Nanobody design against a Hahellaceae ubiquinone-binding protein

A leucine on a β-strand was the largest nonpolar residue of the site examined here, on a ubiquinone-binding protein from Hahellaceae. The rest of the site consisted mostly of small or polar strand residues, with an alanine in a loop and a glutamate on a helix. All structures were computed, and each effect on binding was a call based on how a prediction model rated the interface, with nothing measured.

Target sequence: MRTPMQMFELVNDVEAYPKFLPWCRQVAVLSAGERAMTASLTVGKGRVLHSFTTRNTLSPHESIHMQLVDGPLSRLQGTWQFKPLGAEGCRVTLSLDYGLSGRLSSFAAEPLLQSMAGEVMDAFIKRAGELY

Starting nanobody: EVQLVESGGGLVQAGGSLRLSCVASGIITNNDVLAWYRQPPGNERDWVATIYLSKLLYADSVKGRFTVSRDNAKNTLYLQMNSLEPEDTATYYCWDHNRKIWGQGTLVTVSS

In silico complex, binder last:
């Protein structure tokens, strides 16, 4: 059982992602504050690498809204939500909305995004068990 | 232990310019995430600008007016501040994210 605070802090610790997300090769936090963070993620499968920069708007222990600043998509928005489940639990959801352009870089990124979306929640739950 | 030392702060009229410097006592490279933050009187420290590899990022409040740059040969981070407004009055700090160190700060006061 993990609290909203614990799950929020796990998800917001983006620099730890390469330790437990095999397609995440590198993360750099470019700015940070109480309510906002900008991060650049390098993700890949095999030799194909993509870099995404997002600005994350933070509602501590409640939500993280991610918006694309730079990357191989026409748009990307995502929202993590952390809802209490009883006194010591948390329901975590992730919603993604993204658009592909006609550019070749967008088409190369889509299979990686789909792979990440299918695996990400299980990876974070496993990581939470290792930390908490 | 690496230290960061800011300089270049002072009193300037609105519309004026200042250039801040932050000298590191150790080697900096393009892989370092280097940033400027500022703390207005009585307020929390706010992000201003970041330089990392070829990326330059700015807070919306300073875009078009401030320019961050670095000179790795001199281990120095710069902030060029133009078109200064009274709302830019703050203590300015440089930040090395990789080493988790702050400078001591340099005060910028913009009078109207």
């Amino acid at each position: 059982m993990r609290t909203p605070m614990q799950m929020f802090e796990l998800v917001n610790d983006v620099e730890a992602y390469p330790k437990f997300l095999p397609w995440c090769r590198q993360v750099a936090v470019l700015s940070a504050g109480e309510r906002a963070m900008t991060a650049s993620l390098t993700v890949g499968k095999g030799r194909v690498l993509h870099s995404f920069t997002t600005r994350n708007t933070l509602s501590p222990h409640e939500s993280i809204h991610m918006q694309l600043v730079d990357g191989p998509l026409s748009r990307l928005q995502g929202t993590w939500q952390f809802k209490p489940l009883g006194a010591e639990g948390c329901r975590v959801t992730l919603s993604l909305d993204y658009g592909l352009s006609g550019r070749l870089s967008s088409f190369a990124a889509e299979p990686l995004l789909q792979s990440m979306a299918g695996e990400v929640m299980d990876a974070f739950i496993k990581r939470a068990g290792e930390l908490y | 232990e690496v230290q960061l030392v800011e300089s270049g702060g002072g009193l300037v009229q609105a519309g004026g310019s200042l250039r801040l410097s932050c000298v590191a006592s150790g080697i900096i490279t393009n892989n370092d995430v280097l940033a400027w933050y500022r703390q207005p009187p009585g307020n929390e420290r706010d992000w201003v600008a970041t330089i990392y590899l070829s990326k330059l990022l700015y807070a919306d409040s300073v875009k078009g007016r401030f320019t961050v740059s670095r000179d790795n040969a001199k281990n120095t981070l710069y902030l060029q501040m133009n078109s200064l407004e009274p709302e830019d009055t703050a203590t300015y700090y440089c930040w090395d994210h990789n080493r988790k160190i702050w400078g001591q700060g340099t005060l910028v006061t913009v009078s109207s």

Residues were numbered sequentially along each chain, without an antibody numbering scheme. Each candidate was built from, and compared with, the best design at that point, called the parent sequence. Mutations were always in the binder.

Candidate 1. V33→L + H97→K lengthened an aliphatic side chain in CDR1 and put a positive charge in CDR3. The starting nanobody could not be placed reliably on the target, so neither old residue had known contacts. The pair was predicted to impair binding. The candidate had no reliable placement either, which left the decline unexplained, and the parent sequence stayed.

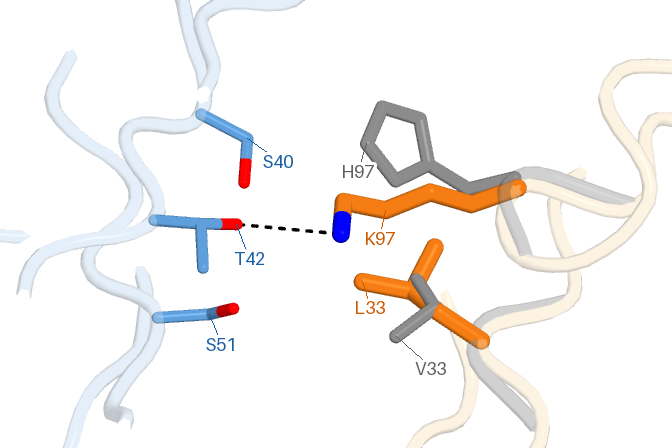
H97→K + V33→L near target S40, T42 and S51, with the old binder laid onto the new pose; in the close-ups, old side chains are gray, new ones orange and target residues blue. Here and below, any dashes link polar atoms that lie close in one sampled model; only those that persist from model to model count as bonds in the text.

Candidate 2. V33→A trimmed the same CDR1 valine, whose partners were still unknown, to a methyl group. The complex was predicted to form less readily. No dependable pose emerged to show why, and the mutation was set aside.

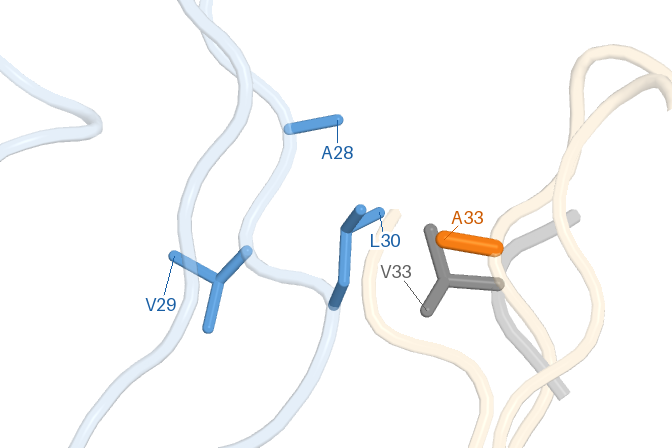
V33→A with target A28, V29 and L30.

Candidate 3. V33→I added one carbon to that valine while keeping its β-branch. Of the two designs, the better predicted binder was the parent sequence, which was retained. Again no contacts could be assigned. Both a smaller and a larger side chain had now fared worse than valine, but without a pose this said little about the space around it.

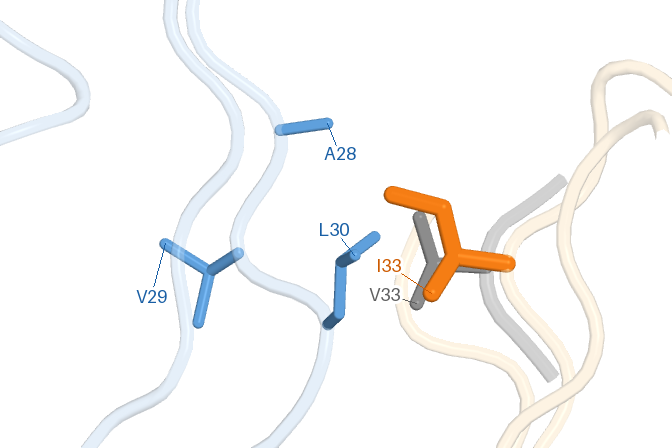
V33→I beside target A28, V29 and L30.

Candidate 4. Y52→F removed the hydroxyl from a CDR2 tyrosine that had no established partners. The candidate was modelled as the weaker binder and was dropped. Phenylalanine keeps the ring but cannot form the hydroxyl's hydrogen bonds; with the binding mode unresolved, there was no telling whether that was the cause.

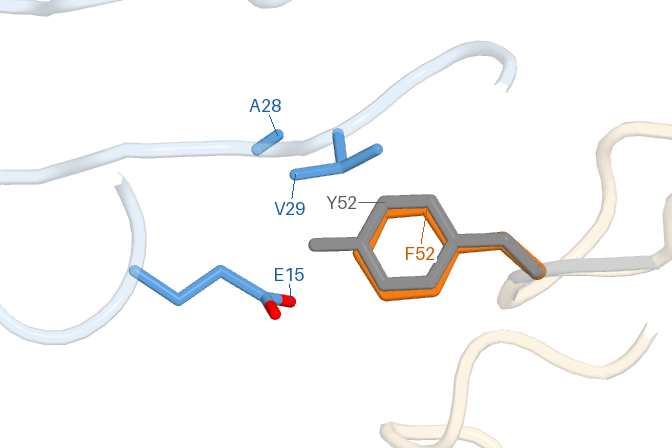
Y52→F with target E15, A28 and V29, the old binder laid onto the new pose.

Candidate 5. Y52→H exchanged the same tyrosine for a smaller, more polar ring. This was expected to lower affinity, so tyrosine remained. The model still found no trustworthy arrangement of the two proteins and offered no structural explanation.

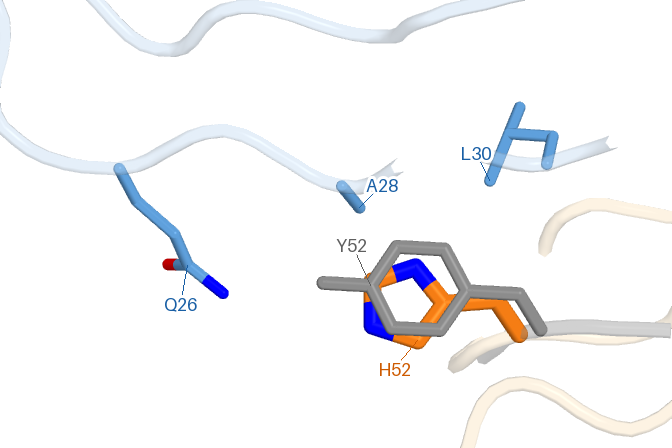
Y52→H with target Q26, A28 and L30.

Candidate 6. L57→I + H97→G moved a side-chain branch in CDR2 and removed a side chain from CDR3, neither at a position with known contacts. The computed verdict for binding was a large improvement, and the candidate became the parent sequence. There was now a credible pose, in which binder I57 lay against target L30 and T38 while binder G97 only grazed target E15. Isoleucine suited the nonpolar surface offered by a leucine and a threonine methyl. Glycine may have cleared an obstruction or allowed CDR3 a different backbone shape, but this comparison could not divide the credit.

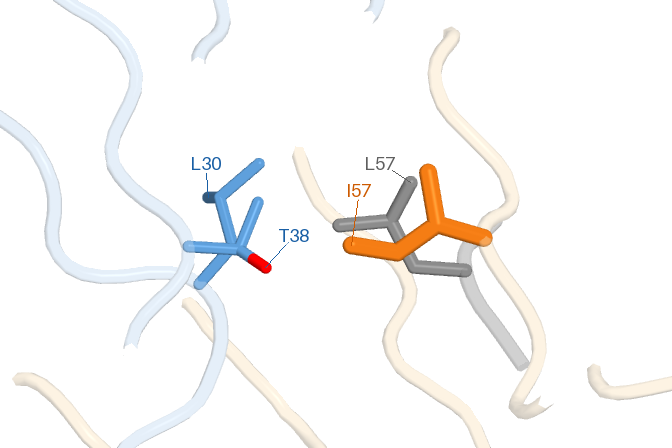
L57→I with target L30 and T38.

Candidate 7. T50→I + G97→L put larger hydrophobic residues in CDR2 and CDR3. Binder T50 had hydrogen-bonded to the backbone of target L30 and packed against that residue, while G97 had brushed target E15. The pair was predicted to impair binding severely and was discarded. The pose was no longer reliable. Isoleucine had no hydroxyl to offer the target backbone, and leucine may have crowded the space that glycine left open; either could have been responsible.

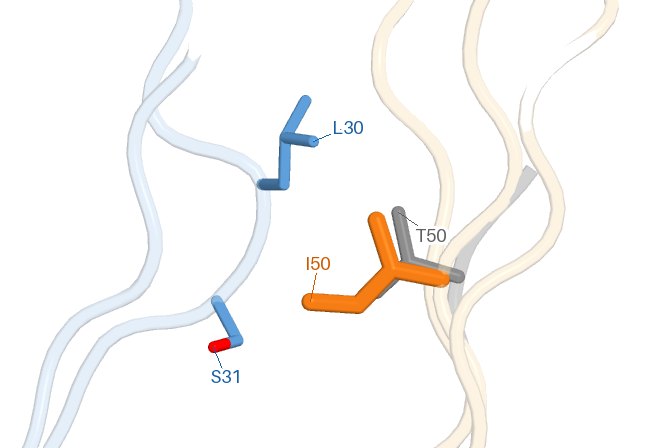
T50→I with target L30 and S31, the variant laid onto the earlier design's pose.

Candidate 8. D32→N + I57→L neutralized a CDR1 aspartate that had no persistent target contact and restored the original leucine in place of I57, which had touched target L30 and T38. The complex was predicted to form about as readily as before, and the parent sequence was kept. Binder N32 also made no lasting contact, while L57 held on to target L30 but lost T38. Position 57 therefore seemed to accept either isomer. This pointed to H97→G as the main source of the gain in candidate 6, although the accompanying D32→N kept the test from being clean.

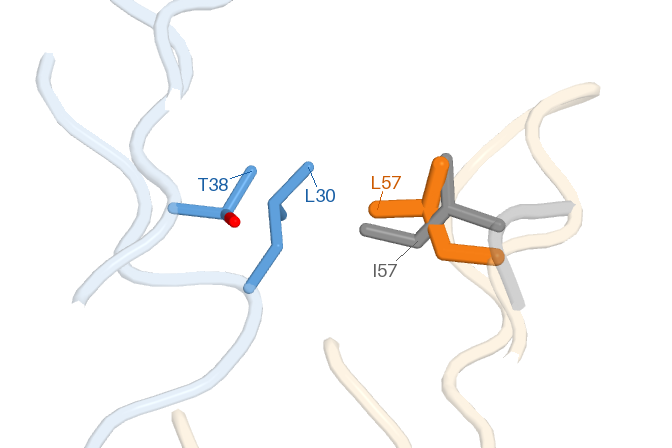
I57→L with target L30 and T38.

Candidate 9. Y52→V replaced the CDR2 ring with a short, branched side chain. In the parent sequence, the tyrosine had hydrogen-bonded to target Q26 and rested on target A28 and L30. Of the two, the parent sequence was by far the better predicted binder, and it stayed. The candidate could not be positioned with confidence. Valine probably lacked the reach to cover those strand residues, and it had no polar group for the glutamine. The earlier declines with phenylalanine and histidine fitted a preference for the whole tyrosine, though they were weaker evidence because they had no pose behind them.

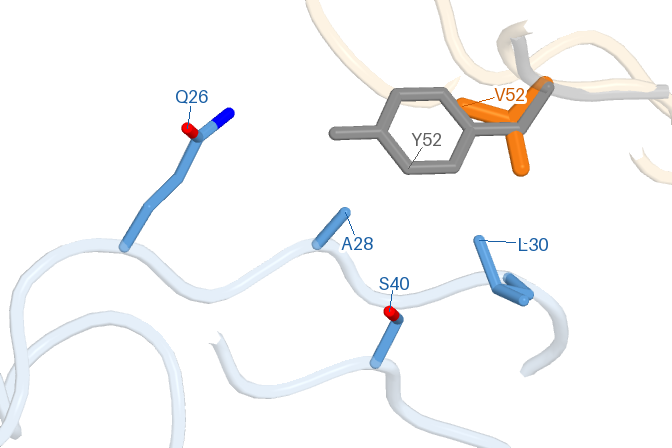
Y52→V with target Q26, A28, L30 and S40, the variant laid onto the earlier design's pose.

Candidate 10. K55→L removed a CDR2 lysine that had formed a salt bridge with target D70. The candidate was modelled as the stronger binder and became the parent sequence. Binder L55 packed against target T53 and D70. A surface salt bridge often contributes little, since both charges must shed water and a flexible lysine must be held still. A compact hydrophobic side chain that also reached the threonine apparently gave more in return.

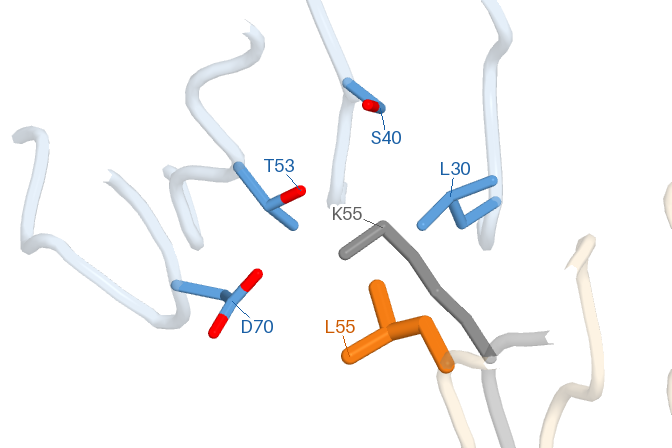
K55→L with target L30, S40, T53 and D70.

Candidate 11. V33→I + L55→F enlarged two hydrophobic contacts: binder V33 had lain against target L30, and L55 against target T53 and D70. The pair was expected to lower affinity sharply and was not kept. No credible pose survived. Isoleucine may have crowded target L30, or the rigid phenyl ring may have fitted poorly where leucine had sat. V33→I had also fared worse alone in candidate 3, so the loss could not simply be pinned on phenylalanine.

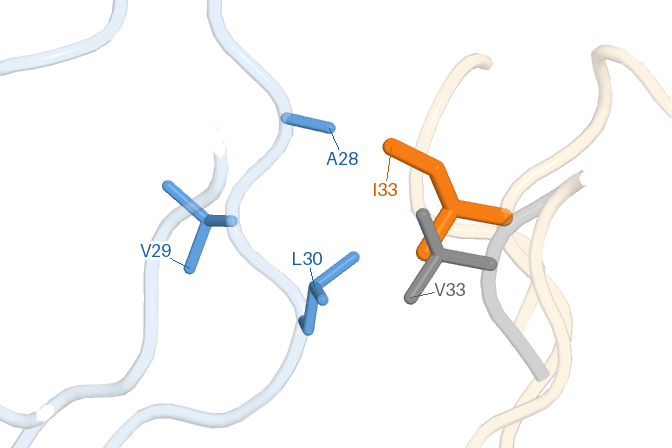
V33→I shown with target A28, V29 and L30.

Candidate 12. K100→F put an aromatic ring in place of the CDR3 lysine that had formed a salt bridge with target E15. The computed verdict was a large impairment, leaving the parent sequence in place. The model could no longer settle on a binding mode. The charge pair likely helped anchor CDR3 to the helix, and phenylalanine offered the carboxylate no comparable partner. Unlike the lysine at binder position 55, this one did not tolerate the hydrophobic replacement tried.

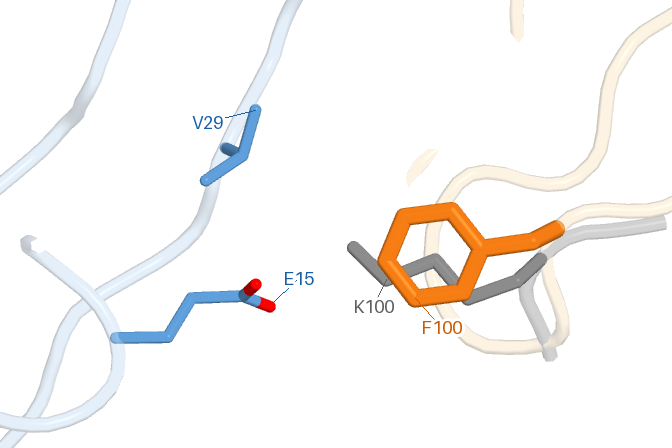
K100→F with target E15 and V29.

Candidate 13. V33→A + T50→S shortened two side chains that had both packed against target L30, with T50 also hydrogen-bonding to its backbone. Together they were predicted to improve binding, and the candidate became the parent sequence. A33 and S50 both still touched the leucine, and serine preserved the hydrogen bond. Elsewhere, binder W95 gained contacts with target S31 and A32, and an unfavorable close approach between binder E44 and target E34 disappeared. The smaller residues may have let the nanobody settle more snugly around the strand. V33→A alone had fared worse in candidate 2, so any benefit from it appeared to depend on serine or on the mutations adopted in between. T50→S was never tested alone.

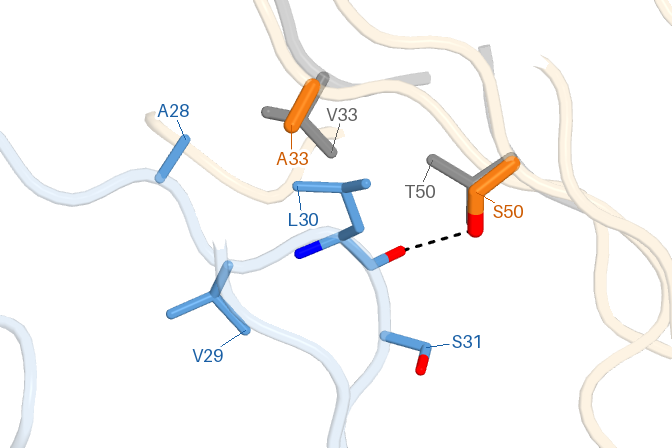
V33→A + T50→S with target A28, V29, L30 and S31.

Candidate 14. S50→G + Y52→I removed a hydroxyl and a ring from CDR2. Binder S50 had contacted target L30 and hydrogen-bonded to its backbone; Y52, in this parent sequence, had covered target A28, L30 and S40. The complex was predicted to form far less readily, and both mutations were rejected. The placement became uncertain. Glycine could not supply a side-chain hydrogen bond, and isoleucine, like valine before it, was probably a poor substitute for a broad ring. Their separate effects could not be resolved.

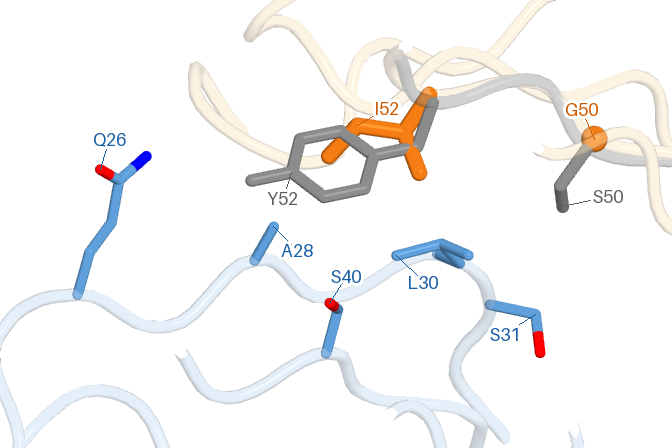
Y52→I + S50→G with target Q26, A28, L30, S31 and S40, the variant laid onto the earlier design's pose.

Candidate 15. I57→M + G97→I introduced a longer, flexible side chain in CDR2 and a β-branched one in CDR3. Binder I57 had sat against target L30 and T38, and G97 had made only glancing contact with target E15 and V29. The better predicted binder, by a wide margin, was the parent sequence. The candidate had no dependable pose. As in candidate 7, a bulky residue at position 97 coincided with loss of the interface, suggesting a need for space or backbone freedom there, although methionine may have contributed.

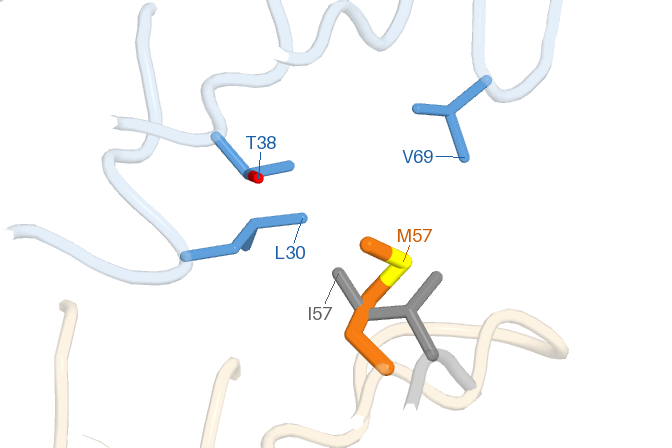
I57→M with target L30, T38 and V69.

The best design overall was candidate 13, which carried V33→A + T50→S + K55→L + L57→I + H97→G. It was predicted to bind far better than the starting nanobody, with moderate confidence in its interface.

Final nanobody: EVQLVESGGGLVQAGGSLRLSCVASGIITNNDALAWYRQPPGNERDWVASIYLSLLIYADSVKGRFTVSRDNAKNTLYLQMNSLEPEDTATYYCWDGNRKIWGQGTLVTVSS

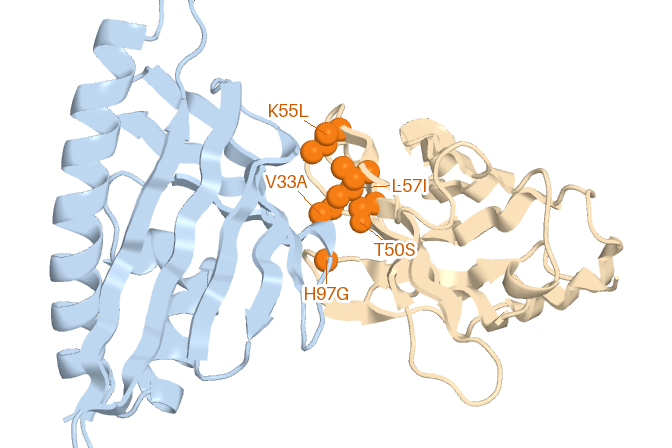
The whole final complex, with the target pale blue, the binder pale orange and the side chains that differ from the start as orange spheres.

The predictions favored a binder built around target L30, which was touched by binder A33, S50, Y52 and I57. Small residues worked as a pair at positions 33 and 50, with a hydroxyl at 50 reaching the target backbone. Tyrosine was preferred at 52, where it spanned target A28, L30 and S40, and either isoleucine or leucine served at 57. Leucine was favored over lysine at 55, against target T53 and D70. In CDR3, the predictions favored glycine at 97 and a lysine at 100 to pair with target E15. Three binder residues that were never varied completed the interface: W95 on target V29, S31 and A32, framework W47 on target S31, and framework Y37, hydrogen-bonded to the backbone of target A32.

The clearest predicted liabilities were replacing binder Y52 with a short aliphatic residue and trading K100 for an aromatic one. Enlarging position 33 was also disfavored. Bulk at 97, loss of the hydroxyl at 50, phenylalanine at 55 and methionine at 57 all appeared in poorly rated candidates, but only alongside other mutations, so the case against each was less certain.